# Fitting a minibinder to a SUKH superfamily protein

This site poses a problem of mixed chemistry: exposed aromatic rings sit among acidic and small polar side chains, largely on loops. A binder must cover the rings while giving nearby polar groups partners in place of water. The target is a SUKH superfamily protein from Cytophagales, and the binder has 81 residues.

Target sequence: MDKTWLEPWGVVSESQKAAIKNQLQAEITLYHPLFEEQLEPIGRSFASDDVLFLREGGKLAVVHLTWSGPGDDEYPLTEFFSTWSEFASKKMALDNLSY

Starting binder: QPIVLSEELREAFRAAFPDNQEEAQRIVQEIYDDMPPEKKELFAKGDKAALLEFKEKLVDAFPDRSMRDLNAITKALAKQV

Folding the sequences together gives this model.
Amino acid sequence: MDKTWLEPWGVVSESQKAAIKNQLQAEITLYHPLFEEQLEPIGRSFASDDVLFLREGGKLAVVHLTWSGPGDDEYPLTEFFSTWSEFASKKMALDNLSY
Amino acid sequence: QPIVLSEELREAFRAAFPDNQEEAQRIVQEIYDDMPPEKKELFAKGDKAALLEFKEKLVDAFPDRSMRDLNAITKALAKQV
Repeated sequence: MDKTWLEPWGVVSESQKAAIKNQLQAEITLYHPLFEEQLEPIGRSFASDDVLFLREGGKLAVVHLTWSGPGDDEYPLTEFFSTWSEFASKKMALDNLSY
Repeated sequence: QPIVLSEELREAFRAAFPDNQEEAQRIVQEIYDDMPPEKKELFAKGDKAALLEFKEKLVDAFPDRSMRDLNAITKALAKQV
């Protein structure tokens, strides 16, 4: 089933995916929790630099890309969600109310 | 036609596109010009849906730019049209 997106969140296009993957690679260092994880960008906010990544096992991460150079063990800021439902209720719905 | 730039819009383009402002300006002008007249009116009023539709086209054209930089262009353009 297709995911239901709420503004300002939406699906990423193939051209966006390549640029997002390259930028994530530039920001993630060996100190970051996402180091060497297999990540697929599946959505993004159009109100911020937040990107939703699919992790292994159906888990999710929202990464606040800085669009700058390498981060550290804290940056880029990352929020973890176990399921789509958790992301949808705890992040996307709140963003929809406040944007 | 060439984009007539406010100082704010010129600054937003300089920040987002330090090396290729002219090409970026042309692309943004084309996206704006392709909007239906009703959407242009909503865009100028700051309507969220019209702004979002414009931003979606902007990010597809410039996928390697931050949303922060593209939103600054969108905001500056909406103010002057």

All structures and binding effects here are computed predictions, not experimental findings. Each variant is made from, and compared with, the reference, meaning the best design so far. Substitutions always refer to the binder.

## Helix 4 and the binder's body

Problem: For predicted binding, is K48R+E56D an upgrade or a downgrade?

Solution: A large downgrade. In the reference, helix 4's Lys48 lies against target Tyr99 and hydrogen-bonds to its backbone, while Glu56 rests on target Phe46. The variant cannot be placed reliably. Both charges are preserved, so altered shape or reach may be responsible.

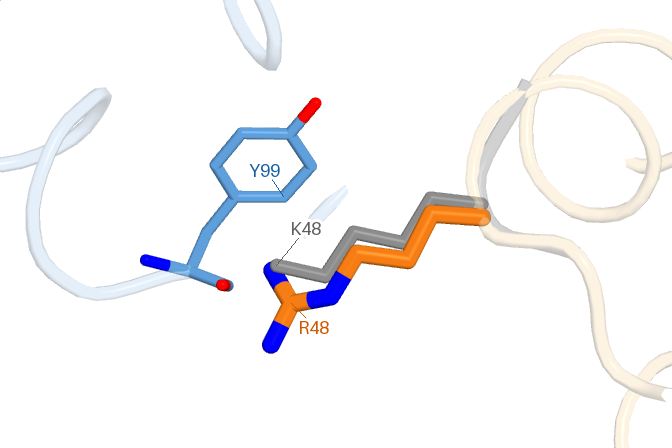
K48R near target Tyr99, overlaid on the reference pose, with the old side chain gray, the new one orange and target residues blue. The close-ups each come from a single predicted structure, whose polar contacts are dashed; the text counts only contacts that most of the models share.

Problem: Does R26E make a better or a worse binder in the model?

Solution: A far worse one, with no dependable bound arrangement. Arg26, in helix 2, has no lasting target contact, so contacts do not explain this. Reversing its charge might disturb the binder's fold.

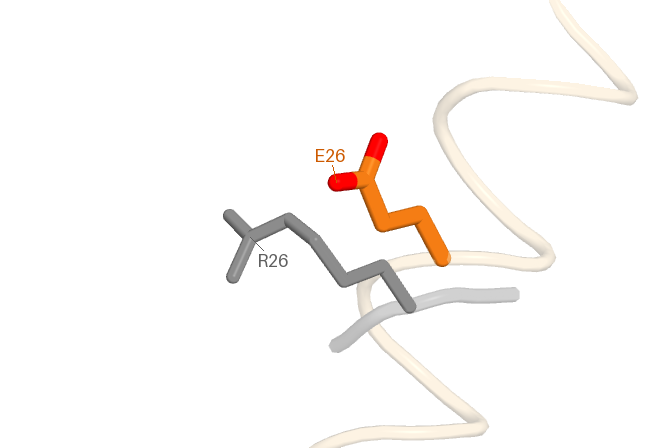
R26E, with no target residue close enough to draw.

## Around the loop leading into helix 5

Problem: What does P63L do to predicted binding?

Solution: It strengthens binding, and this variant becomes the reference. Like proline, Leu63 lies against target Ser15 and Gln16. Elsewhere, binder Leu52 reaches target Pro8, Met67 reaches target Ala47, and Lys55 bonds to the target's Phe46 backbone, although Asp60 loses its hydrogen bond to target Ser13. Removing proline's backbone constraint may let the neighboring helices settle better.

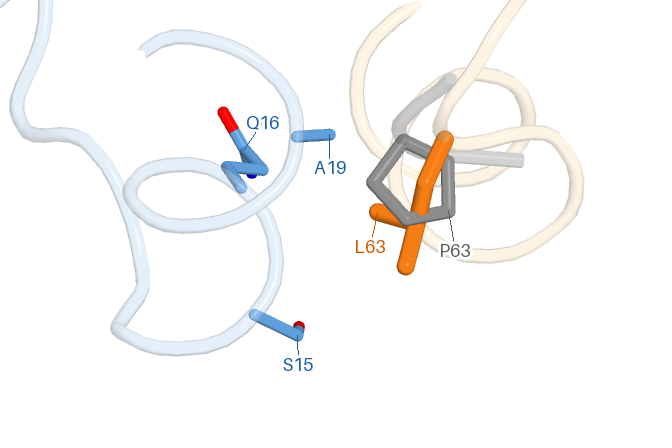
P63L beside target Ser15, Gln16 and Ala19.

Problem: What is the predicted effect of R14K on binding?

Solution: Neutral, so the reference stays. Neither side chain at this helix 1 position steadily touches the target, and the charge is unchanged. Binder Met67 slips off target Ala47 at no evident cost.

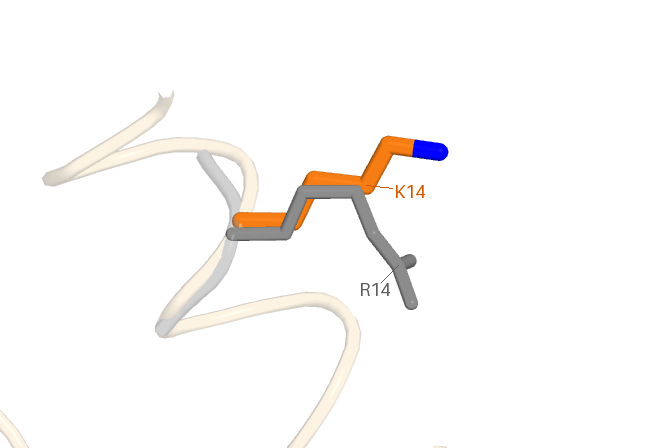
R14K, with no target residue within drawing range.

Problem: Suppose someone claims that L63Y+M67A binds better than the reference. Does the model agree?

Solution: No, it predicts far worse binding. Tyr63 keeps leucine's partners. At the start of helix 5, however, Ala67 loses methionine's contact with target Phe46 and Ala47, keeping only Ser48 and a backbone hydrogen bond to Asp49. Binder Lys55 and Arg68 also lose hydrogen bonds. Lost nonpolar coverage is a plausible cause, though tyrosine may contribute.

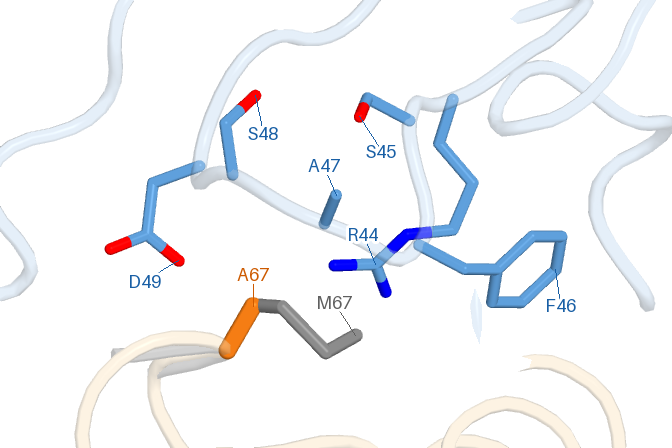
M67A against the target stretch from Arg44 to Asp49.

Problem: Could D60E+S66D weaken the predicted interaction?

Solution: Yes, severely, leaving the binder's placement uncertain. In the reference, helix 4's Asp60 hydrogen-bonds to target Gln16, and the loop's Ser66 nestles against target Trp67. Glutamate may overreach, or the new aspartate may be repelled by target Asp49.

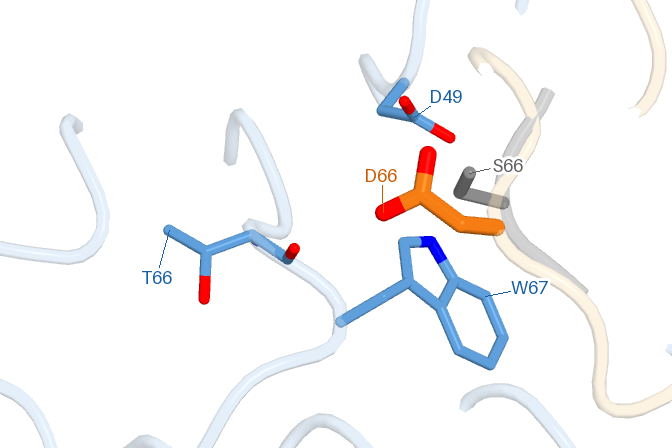
S66D overlaid on the reference pose, near target Asp49, Thr66 and Trp67.

Problem: Is M67L a predicted upgrade or downgrade?

Solution: A steep downgrade. Leu67 still meets target Phe46, Ser48 and Asp49, but not Ala47. Binder Arg68 loses its salt bridge to target Asp49, and Asn71 its hydrogen bond to the target's Ala47 backbone. Being nonpolar is evidently not enough: methionine's long, unbranched chain probably seats helix 5 in a way that leucine cannot.

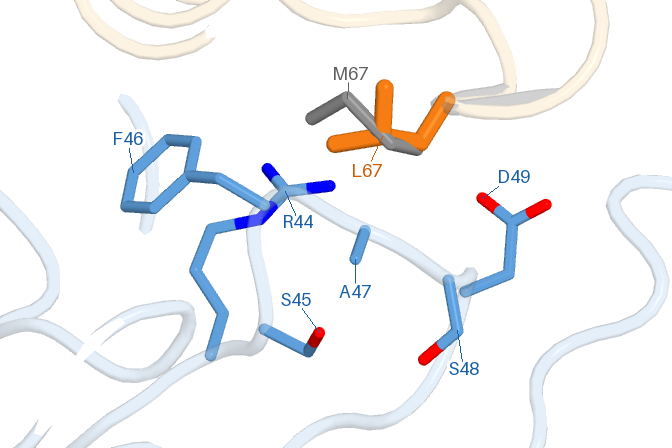
M67L beside target Phe46, Ala47, Ser48 and Asp49.

Problem: Would you expect S66Q+R68D to give a better or a worse binder?

Solution: A much worse one, by prediction, with no trustworthy pose. The reference's Arg68 holds target Asp49 through both a salt bridge and a backbone hydrogen bond. Aspartate would put like charges together, and glutamine may crowd target Trp67.

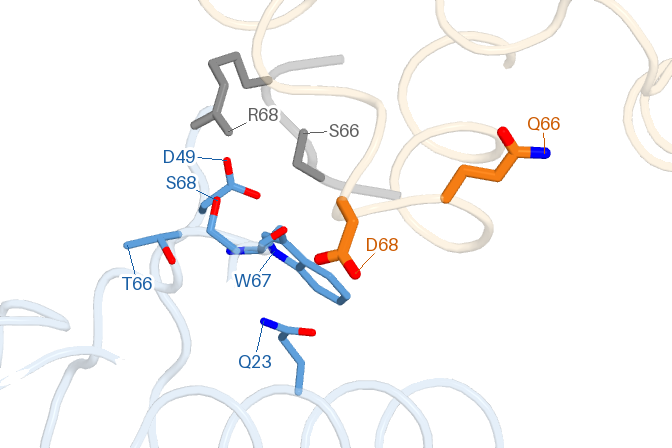
R68D and S66Q overlaid on the reference pose, near target Asp49 and Trp67.

## Along helix 4 and its flanks

Problem: What does L52F+S66G do to modelled binding?

Solution: It weakens binding sharply, and no convincing complex emerges. In the reference, helix 4's Leu52 fits against target Glu7, Pro8 and Phe46. A rigid ring may be too bulky there, while glycine removes the side chain that meets target Trp67 and may loosen the loop.

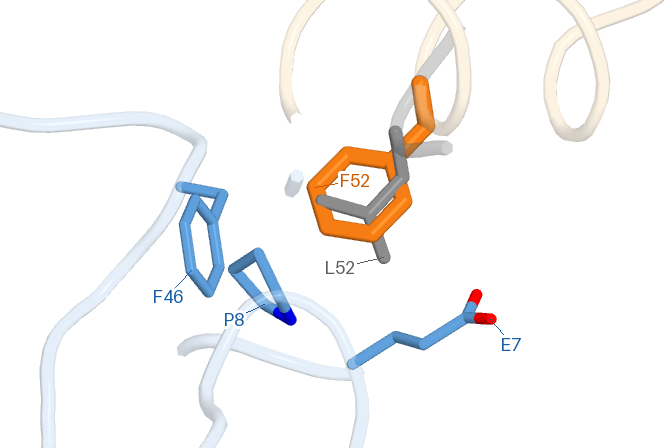
L52F overlaid on the reference pose, near target Glu7, Pro8 and Phe46.

Problem: Is the predicted effect of D60N+R65E positive, negative or neutral?

Solution: Strongly negative. Asn60 retains the hydrogen bond to target Gln16, and the loop's Glu65 grazes target Trp67 just as arginine does. These contacts leave the drop unexplained.

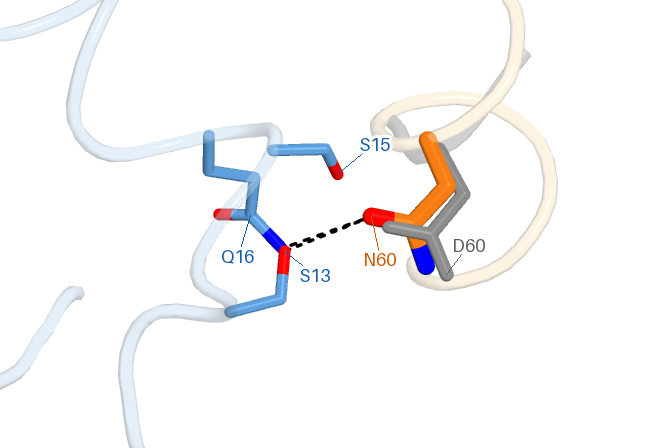
D60N beside target Ser13, Ser15 and Gln16.

Problem: The claim is that L52R+K75D outdoes the reference. Agree or disagree?

Solution: Agree; it is predicted to bind better, and both substitutions carry forward. Arg52 gives up target Pro8 but still lies against Glu7 and Phe46, adding a salt bridge to Glu7. Arginine plausibly suits this spot by offering both a hydrocarbon stem and a positive tip.

Binder Asp60 regains target Ser13, and Asn71 shifts its hydrogen bond from the target's Ala47 backbone to that of Phe46. The Lys55 hydrogen bond and Met67's contact with target Ala47 disappear. Position 75, in helix 5, makes no steady target contact before or after, but the gain cannot be assigned to either substitution alone.

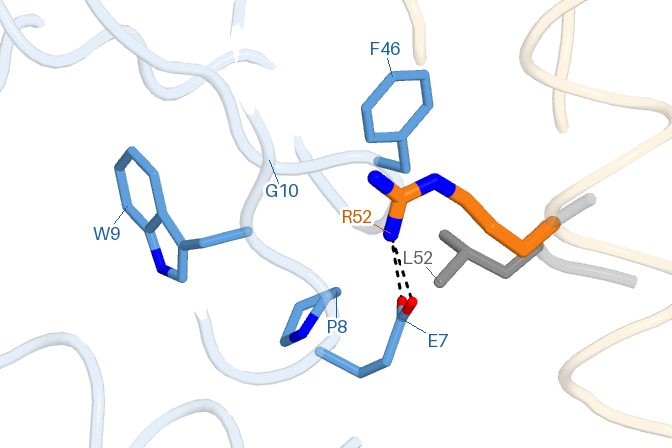
L52R beside target Glu7, Pro8 and Phe46.

Problem: Might K48M+L63K weaken binding in the model?

Solution: Yes, greatly, and the pose becomes unreliable. Methionine lacks the amino group that Lys48 can offer the target's Tyr99 backbone, and Lys63 brings charge to where leucine rests on target Ser15 and Gln16. Either could be costly.

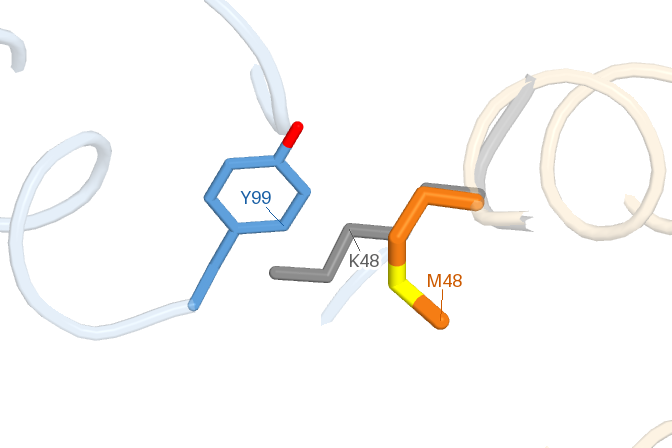
K48M overlaid on the reference pose, near target Tyr99.

Problem: Does K48I+R52F count as an upgrade or a downgrade in predicted binding?

Solution: A major downgrade, with no credible docking. Isoleucine's side chain cannot hydrogen-bond to target Tyr99, and phenylalanine cannot form a salt bridge with target Glu7. Both likely sacrifice polar anchors.

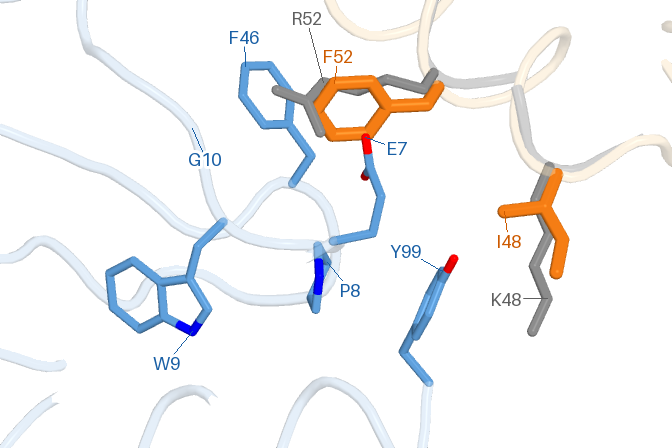
R52F and K48I overlaid on the reference pose, near target Glu7, Phe46 and Tyr99.

Problem: Does V59A yield a better or a worse predicted binder?

Solution: Neither; it is comparable and is not kept. Helix 4's Val59 presses on target Gln16 and Phe46, whereas alanine only brushes them and Arg44. Binder Met67 trades target Ser48 for Arg44, which may compensate.

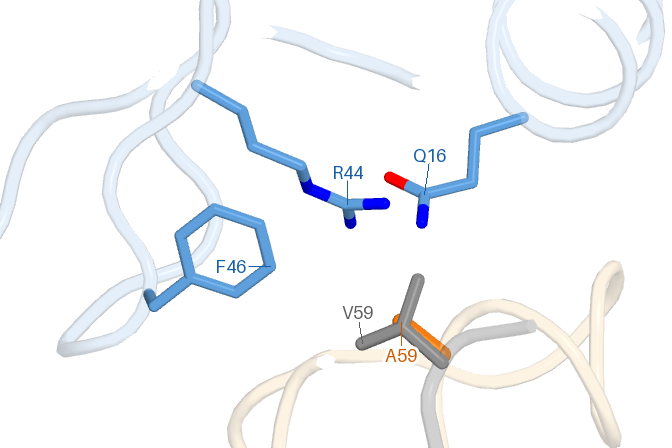
V59A among target Gln16, Arg44 and Phe46.

## The edge near target Trp67 and Asp49

Problem: What does R65V do to computed binding?

Solution: Nothing notable, and Arg65 stays. Both side chains merely skim target Trp67. Binder Asp60 gains a hydrogen bond to target Ser15, while Arg68 loses its backbone bond to target Asp49. Positive charge at 65 thus seems dispensable, so the D60N+R65E drop more likely involves Asn60 or the new acid.

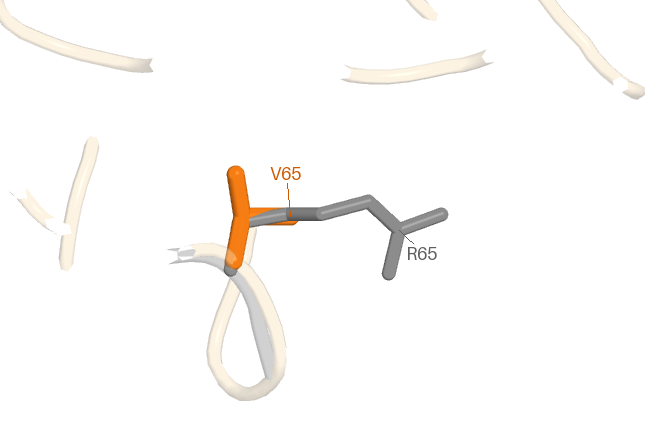
R65V, with no target residue near enough to show.

Problem: How does D60S+R68W affect predicted binding?

Solution: Badly; it falls far below the reference and finds no reliable pose. Serine may be too short to replace Asp60's bonds to target Ser13 and Gln16, and tryptophan cannot replace the salt bridge to target Asp49.

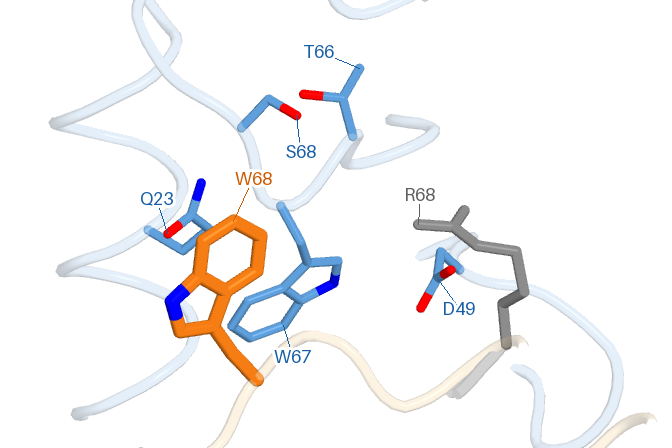
R68W overlaid on the reference pose, near target Gln23, Asp49 and Trp67.

## What the target asks of a binder

The best design is P63L+L52R+K75D, predicted to bind far better than the start, with a confidently modelled interface.

Final binder: QPIVLSEELREAFRAAFPDNQEEAQRIVQEIYDDMPPEKKELFAKGDKAALREFKEKLVDAFLDRSMRDLNAITDALAKQV

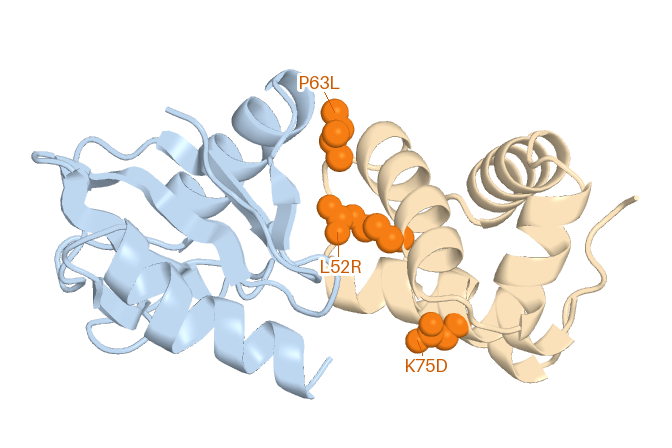
The final complex, with the target pale blue, the binder pale orange and side chains that differ from the start as orange spheres.

The predictions favor surrounding target Phe46 with binder Arg52, Glu56, Val59 and Met67, with Asn71 bonding to its backbone. Methionine at 67 and leucine over proline at 63 have the most direct support, while 59 tolerates alanine and 65 tolerates valine.

Around this center, they favor matched polar partners: binder Lys48 for target Tyr99, Arg52 for target Glu7, Asp60 for target Ser13 and Gln16, and Arg68 for target Asp49, with a small Ser66 against target Trp67. These preferences rest on paired substitutions and are less certain individually.

The predictions argue against shortening or branching Met67, placing phenylalanine at 52, adding acids near target Asp49, and trading polar anchors for hydrophobic bulk. They also warn that a charge reversal away from the interface, such as R26E, can be costly.